The target is the acyl-coenzyme A thioesterase PaaI from Bacteroidota.

Target sequence: MIVENHIQKDEFAKLIGIEILEAYNGYAKMRMPITKNHLNGLGSVQGGALFTLADYTMGAASNSMGGECVTLNAQIDYFRGKSEGVLISIAKPVKQGKTIILYDVEVRMEDTDQLIAVFRGTAFRKR

Starting antibody Fv, numbered sequentially along each chain: VH: EVQLVESGGGVVQPGGSLRLSCAVSGFTFSDNVMHWVRQAPGKGLDWVSLISIYLNYPYYADSVKGRFTISRDSSKNSLYLQMNSLRTEDTALYYCAKQLRTSDGDATTALDIWGQGTMVTVSS VL: DIQMTQSPSSLSASVGDRVTITCRASQSSGDDLNWYQQKPGKAPKLLIYVASSLHSGVPSRFSGSGSGTDFTLTISSLQPEDFATYYCQQYRSSRFTFGPGTKVDIK

Here is the predicted structure of the unmutated complex.
Amino acid sequence: MIVENHIQKDEFAKLIGIEILEAYNGYAKMRMPITKNHLNGLGSVQGGALFTLADYTMGAASNSMGGECVTLNAQIDYFRGKSEGVLISIAKPVKQGKTIILYDVEVRMEDTDQLIAVFRGTAFRKR
Amino acid sequence: EVQLVESGGGVVQPGGSLRLSCAVSGFTFSDNVMHWVRQAPGKGLDWVSLISIYLNYPYYADSVKGRFTISRDSSKNSLYLQMNSLRTEDTALYYCAKQLRTSDGDATTALDIWGQGTMVTVSS
Amino acid sequence: DIQMTQSPSSLSASVGDRVTITCRASQSSGDDLNWYQQKPGKAPKLLIYVASSLHSGVPSRFSGSGSGTDFTLTISSLQPEDFATYYCQQYRSSRFTFGPGTKVDIK
Repeated sequence: MIVENHIQKDEFAKLIGIEILEAYNGYAKMRMPITKNHLNGLGSVQGGALFTLADYTMGAASNSMGGECVTLNAQIDYFRGKSEGVLISIAKPVKQGKTIILYDVEVRMEDTDQLIAVFRGTAFRKR
Repeated sequence: EVQLVESGGGVVQPGGSLRLSCAVSGFTFSDNVMHWVRQAPGKGLDWVSLISIYLNYPYYADSVKGRFTISRDSSKNSLYLQMNSLRTEDTALYYCAKQLRTSDGDATTALDIWGQGTMVTVSS
Repeated sequence: DIQMTQSPSSLSASVGDRVTITCRASQSSGDDLNWYQQKPGKAPKLLIYVASSLHSGVPSRFSGSGSGTDFTLTISSLQPEDFATYYCQQYRSSRFTFGPGTKVDIK
């Protein structure tokens, strides 16, 4: 189930190939096939691409409950480098307030479920 | 107790079809990546396929892509391998296997539980 | 495509010997390298995962080391029940690849 809203208009997410699998009730799941355009100079997925995937997943999750939400802050920890395969990103709320929603996002390999990165972010509801 | 029991093997002519089953017990089937691995008589291990926990997305070795279909039915705790357009080189003992999760819940790329296998013979 | 080699292809050794088996991969997978034991007529049994982690129930005489493309399985004091074929297995790029195996015969 994917709630239709402005999140589908994100041109940067489209540019790097993020696919929305689910986005509803404060939850989201994304898929991103790894391409050569994601790779850093060492041949692994660039940290910024992983951050974008996780952040977009939180954006889809928070905006799935109505209103307009933006990222207030976030941090990411990187655990594994990969050069090929498909990434899955899942955002789940940790604490849901009216204005502030705290999220955990995990990025994992679609095939093996190996953990790639964990992201903790705060979504801010503007309206 | 964790158990994997394969069935559905047999003798078939080239171009034929077989459907293998793997009955699963003793763990949460839908939370685990499952694999098929085969071993031709007197030969080494040959990975065939896995099925992801994410929408049951399948992955295949190049040698079987387009001919084999992995699937699972969580209501029956069963893993399947539909094999079409069989060739003599597909003759092997077919194992199902479970991918290892560590006690802290992280995934590894190791296969910790294996069935005893079901024999597929493709011959004229 | 990943190509795996194992050295030696076979060996004979006495009970109590230190046995070393080497696995080499054509491309690095970091530490995504696993070791299995297979006895005749039986399914493979996991020994070592993530290059060096000992699987539950596996005797401490087994150890794994290495990273990247070169890995070693060591049996510190060979026992009669260690008569088997040993396989390494790598994961890279949605591919699971087994080495060709090393047969260990007990003298």

All structures and binding effects described here come from a model's scoring of the interface, not from measurement.

## Heavy-chain p.Ala107Tyr

The starting design is the first reference. Its heavy-chain Ala107, in CDR-H3, rests against Asp113 in a loop of the target, and this variant replaces it with tyrosine.

The mutation is predicted to diminish binding sharply. The model cannot place the antibody with confidence, perhaps because an aromatic ring needs far more room than alanine's methyl group.

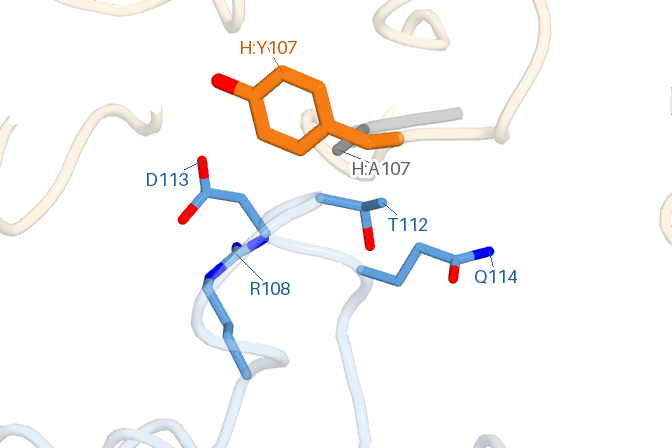
Heavy-chain p.Ala107Tyr near target Arg108, Thr112, Asp113 and Gln114, with the old side chain gray, the new one orange and target residues blue. Only one of the repeated predictions is pictured each time, with dashes for its possible hydrogen bonds; the discussion ignores those that don't recur across predictions.

## Heavy-chain p.Ser52Thr

In CDR-H2, heavy-chain Ser52 touches target Glu110 and hydrogen-bonds to its backbone. Threonine keeps the hydroxyl and adds a methyl group.

This variant is a poorer predicted binder. Thr52 touches Glu110 and Asp111, but the hydrogen bond is gone, and heavy-chain Tyr57 loses contact with Glu110. The extra methyl may push the hydroxyl out of position.

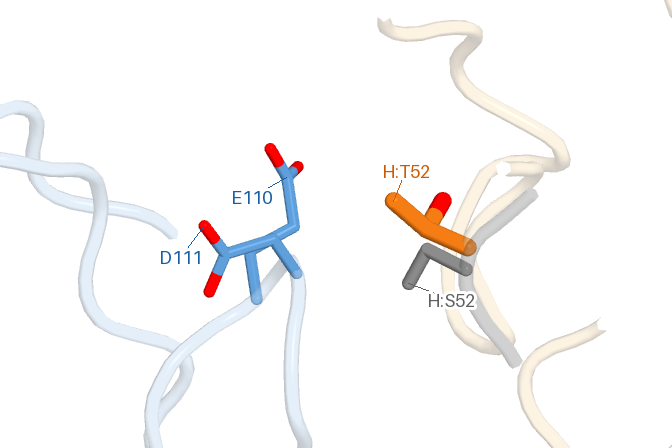
Heavy-chain p.Ser52Thr beside target Glu110 and Asp111.

## Heavy-chain p.Ser52Phe

The same serine, with its hydrogen bond to the target's Glu110 backbone, now becomes phenylalanine.

By the score, the result is far inferior, and no reliable binding arrangement emerges. Phenylalanine offers no hydroxyl and is probably too bulky for a site that accommodates even threonine poorly.

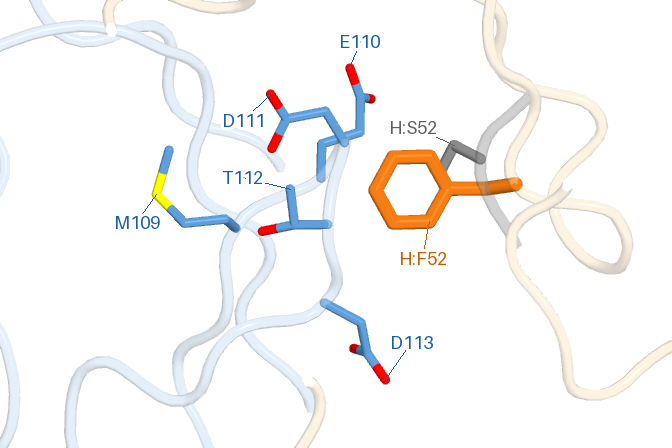
Heavy-chain p.Ser52Phe laid onto the reference pose, with target Met109 through Asp113.

## Heavy-chain p.Ala107Phe

Phenylalanine, a ring without tyrosine's hydroxyl, replaces the heavy-chain alanine that lies against target Asp113.

Predicted binding falls steeply, and the antibody's placement is again uncertain. Since both rings fare alike, bulk is a likelier cause than the hydroxyl.

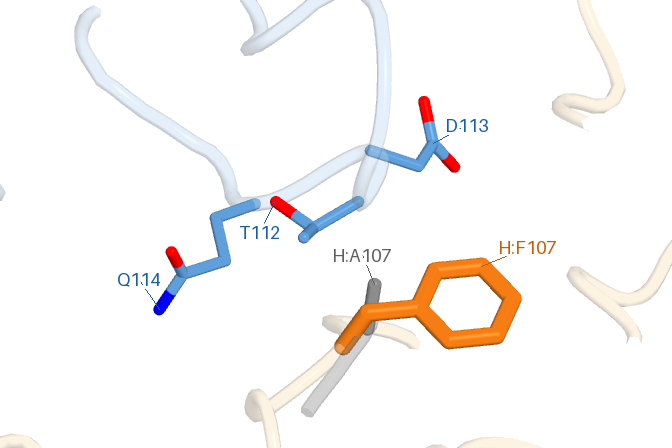
Heavy-chain p.Ala107Phe near target Thr112, Asp113 and Gln114.

## Heavy-chain p.Tyr54Trp

Heavy-chain Tyr54, in CDR-H2, spans Ile88 on a target strand and Glu110 and Asp113 in the loop, hydrogen-bonding to Asp113. Tryptophan offers a larger ring system that can also donate a hydrogen bond.

The variant is inferior by the score. Trp54 keeps all those interactions and reaches Ile90, while heavy-chain Ser52 picks up a contact with Asp111. The contacts do not explain the decline.

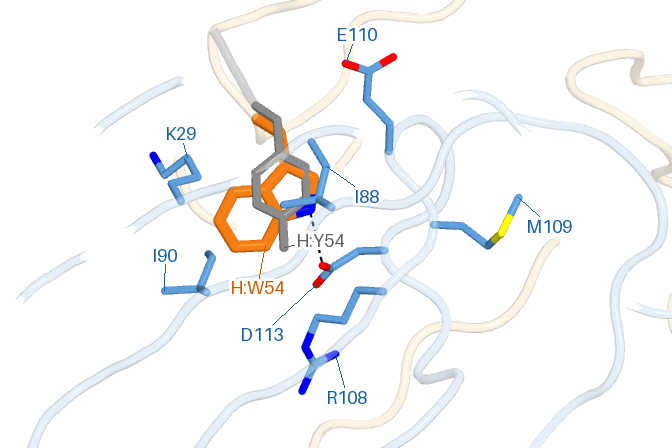
Heavy-chain p.Tyr54Trp among target Ile88, Ile90, Glu110 and Asp113.

## Heavy-chain p.Ala107Glu

Here heavy-chain Ala107 gives way to glutamate, putting a negative charge at the position that touches target Asp113.

This is a much poorer predicted binder, which the model cannot dock convincingly. Repulsion from Asp113 may compound the problem of a longer side chain.

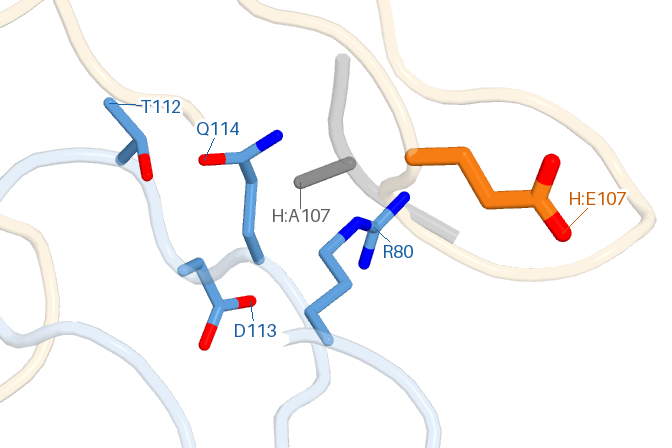
Heavy-chain p.Ala107Glu laid onto the reference pose, with target Arg80, Thr112, Asp113 and Gln114.

## Heavy-chain p.Ala107Pro

Proline is a compact, uncharged replacement for the heavy-chain alanine next to target Asp113, and its ring restricts the backbone.

The mutation is predicted to diminish binding greatly. Pro107 still touches Asp113 and adds Gln114, so the contacts alone give no explanation. CDR-H3 may need a backbone shape that proline disfavors.

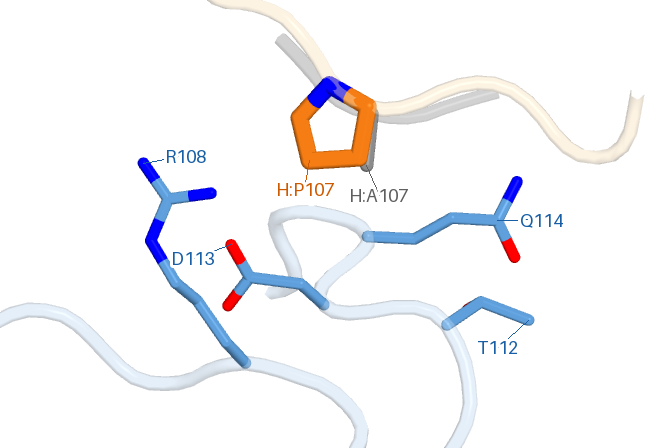
Heavy-chain p.Ala107Pro near target Arg108, Thr112, Asp113 and Gln114.

## Light-chain p.Phe96Gly

Light-chain Phe96, in CDR-L3, lies against target Thr112. Glycine removes its side chain entirely.

The change is predicted to boost binding, and this variant becomes the reference. Gly96 makes no lasting contact with the target, and light-chain Ser94 loses its hydrogen bond to Asp111. These losses do not account for the gain, though removing the ring may let the surrounding loops settle more comfortably.

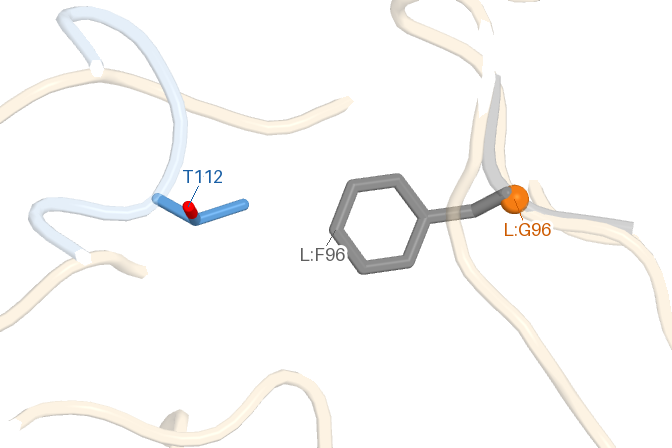
Light-chain p.Phe96Gly beside target Thr112.

## Heavy-chain p.Ala107Pro with light-chain Gly96

In the new reference, heavy-chain Ala107 touches target Asp113 and also hydrogen-bonds through its backbone to Arg80. Proline is substituted in this setting.

The variant is far inferior by the score. Pro107 touches Asp113 and Gln114 but lacks the bond to Arg80. Its neighbors lose hydrogen bonds too: heavy-chain Gly105 to target Arg108, and heavy-chain Asp106 to the Leu115 backbone. This suggests that proline distorts the whole stretch of CDR-H3.

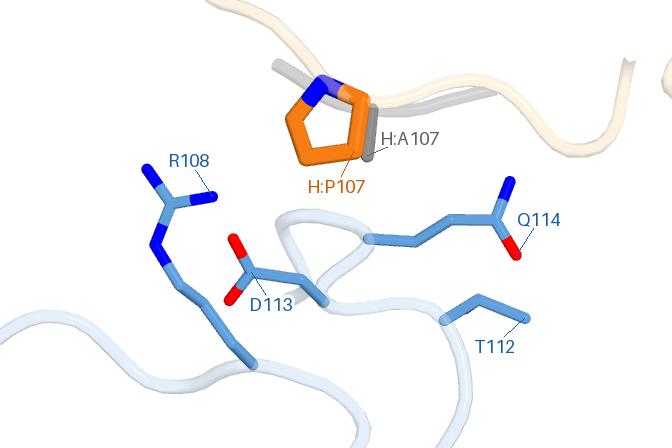
Heavy-chain p.Ala107Pro in the light-chain Gly96 background, near target Arg108, Thr112, Asp113 and Gln114.

## Heavy-chain p.Leu55Asp

Heavy-chain Leu55 sits in CDR-H2 without any persistent target contact. The mutation swaps this hydrophobic side chain for a short acidic one.

The result is a better predicted binder and takes over as the reference, keeping light-chain Gly96. Asp55 forms a salt bridge with Lys29 on a target strand. The gain probably comes from giving an idle position a charge that complements its neighbor, with no other contacts lost.

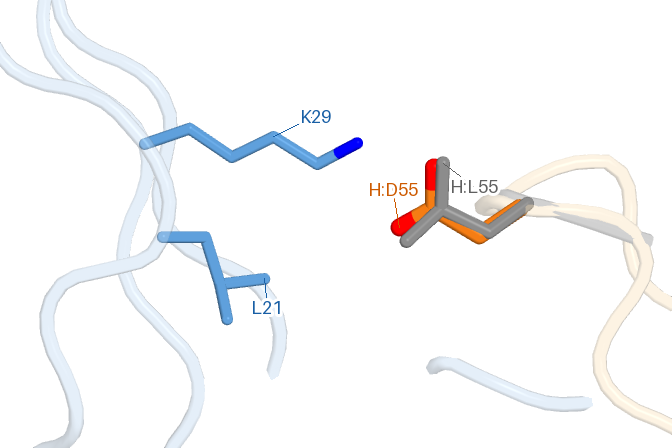
Heavy-chain p.Leu55Asp near target Leu21 and Lys29.

## Heavy-chain p.Tyr57Phe

Heavy-chain Tyr57, also in CDR-H2, leans on target Glu110. Phenylalanine removes only its hydroxyl.

Predicted binding is essentially unchanged, so the reference keeps tyrosine. Phe57 makes the same contact, suggesting that the ring does the work here.

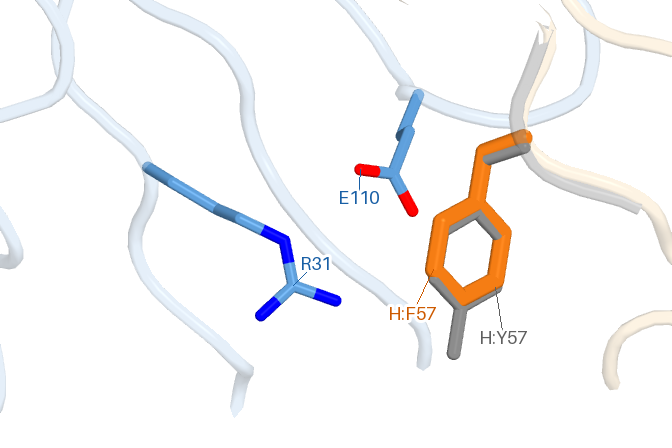
Heavy-chain p.Tyr57Phe near target Arg31 and Glu110.

## Heavy-chain p.Tyr54Leu

Leucine replaces heavy-chain Tyr54, which touches target Ile88 and Glu110 and hydrogen-bonds to Asp113.

A large drop in predicted binding follows. Leu54 retains only Ile88, and heavy-chain Ser52 loses its hydrogen bond to the Glu110 backbone. An aliphatic side chain seems to suit the hydrophobic strand residue while leaving the acidic loop without a partner.

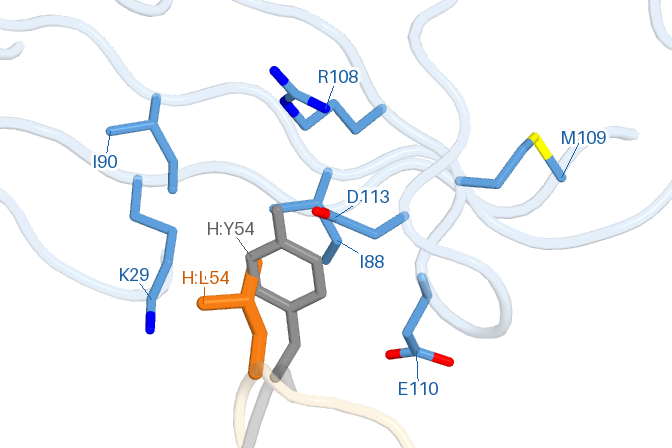
Heavy-chain p.Tyr54Leu among target Ile88, Ile90, Glu110 and Asp113.

## Heavy-chain p.Ile53Arg

Heavy-chain Ile53, in CDR-H2, contacts target Asp113. Arginine brings a positive charge to this spot.

The variant is about level by the score and is not carried forward. Arg53 keeps the contact and adds a salt bridge to Asp113, while heavy-chain Ser52 gains a contact with Glu110. The cost of immobilizing a long side chain and stripping water from the charges may cancel the benefit.

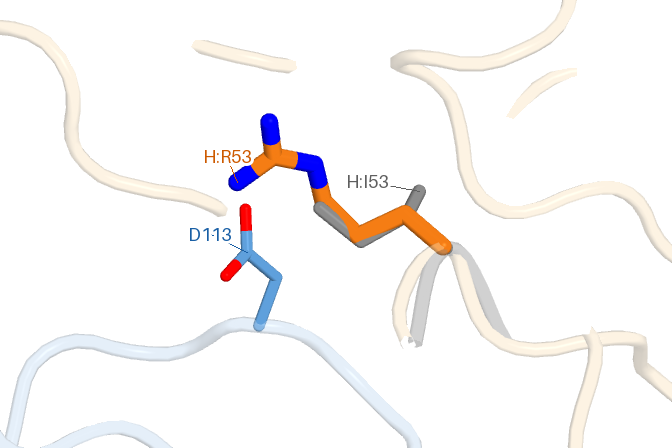
Heavy-chain p.Ile53Arg beside target Asp113.

## Heavy-chain p.Asp106Glu

In CDR-H3, heavy-chain Asp106 forms a salt bridge with target Arg80 and a hydrogen bond to the Leu115 backbone. Glutamate carries the same charge on a longer arm.

Predicted binding holds roughly steady, and the reference stays. Yet Glu106 only grazes Arg108 and Leu115, and the backbone hydrogen bonds from heavy-chain Gly105 to Arg108 and heavy-chain Ala107 to Arg80 disappear. Why these losses cost so little is unclear.

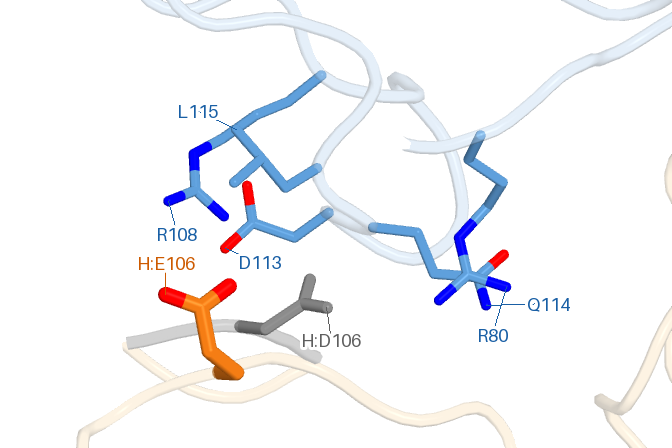
Heavy-chain p.Asp106Glu among target Arg80, Arg108 and Leu115.

## Heavy-chain p.Tyr54Ile

Isoleucine, branched close to the backbone, takes the place of the heavy-chain tyrosine that bridges target Ile88, Glu110 and Asp113.

It is predicted to diminish binding, though less severely than leucine. Ile54 likewise touches only Ile88, and heavy-chain Ser52 again loses its bond to the Glu110 backbone. Both isomers probably lack the reach and hydrogen-bond donor this site favors, but their contacts do not explain the gap between them.

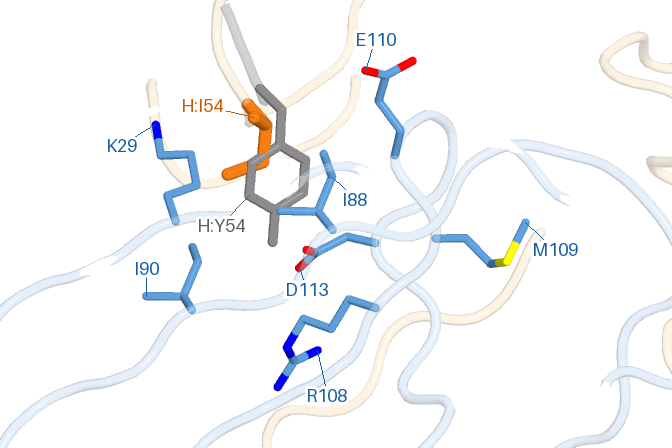
Heavy-chain p.Tyr54Ile among target Ile88, Ile90, Glu110 and Asp113.

## Heavy-chain p.Ala107Asp

Aspartate replaces heavy-chain Ala107, which touches target Asp113 and bonds through its backbone to Arg80.

The variant is a far poorer predicted binder. Asp107 keeps the Arg80 bond, trades Asp113 for Gln114 and hydrogen-bonds to the Leu115 backbone, while heavy-chain Thr109 also meets Gln114. However, heavy-chain Asp106 loses both Arg80 and Leu115, and heavy-chain Gly105 loses Arg108. The new acid appears to shift away from Asp113 and displace its neighbor, in keeping with a site that has little room for anything beyond alanine.

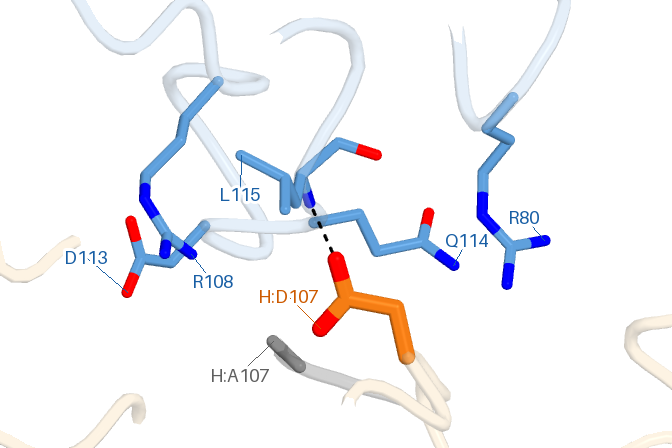
Heavy-chain p.Ala107Asp with the reference antibody laid onto the new pose, near target Arg80, Arg108, Asp113, Gln114 and Leu115.

## What the predictions favor

The best design combines light-chain p.Phe96Gly with heavy-chain p.Leu55Asp. It is a much better predicted binder than the starting antibody, and its interface is modelled with confidence.

Final sequence: VH: EVQLVESGGGVVQPGGSLRLSCAVSGFTFSDNVMHWVRQAPGKGLDWVSLISIYDNYPYYADSVKGRFTISRDSSKNSLYLQMNSLRTEDTALYYCAKQLRTSDGDATTALDIWGQGTMVTVSS VL: DIQMTQSPSSLSASVGDRVTITCRASQSSGDDLNWYQQKPGKAPKLLIYVASSLHSGVPSRFSGSGSGTDFTLTISSLQPEDFATYYCQQYRSSRGTFGPGTKVDIK

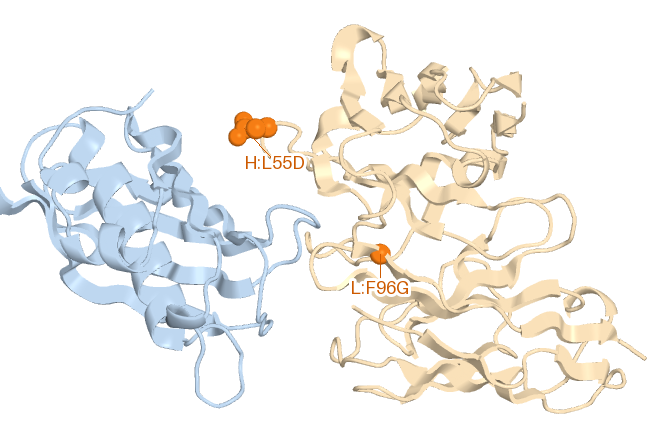
The final complex, with the target pale blue, the antibody pale orange and the side chains that differ from the start as orange spheres.

The interface centers on the target's acidic loop from Glu110 to Leu115. Against it, the predictions favor small side chains at heavy-chain Ser52, whose hydroxyl reaches the Glu110 backbone, and heavy-chain Ala107, beside Asp113. Heavy-chain position 54 does best with tyrosine, which spans strand and loop and hydrogen-bonds to Asp113. Either tyrosine or phenylalanine serves at heavy-chain 57, and glycine is preferred to phenylalanine at light-chain 96.

Around that loop, an acid at heavy-chain 55 is favored for pairing with target Lys29, and either aspartate or glutamate is tolerated at heavy-chain 106. Other modelled contacts go untested, including heavy-chain Tyr59 with Glu110, heavy-chain Gln99 with Thr112, light-chain Tyr91 with Asp111, and the salt bridges from light-chain Asp32 to Lys82 and light-chain Arg92 to Glu84.

The predictions argue against aromatic rings, acids or proline at heavy-chain 107, larger residues at heavy-chain 52, and leucine, isoleucine or tryptophan at heavy-chain 54. They also caution against judging a mutation by added contacts alone, since tryptophan's wider reach lowers predicted binding and a new salt bridge at heavy-chain 53 leaves it about the same.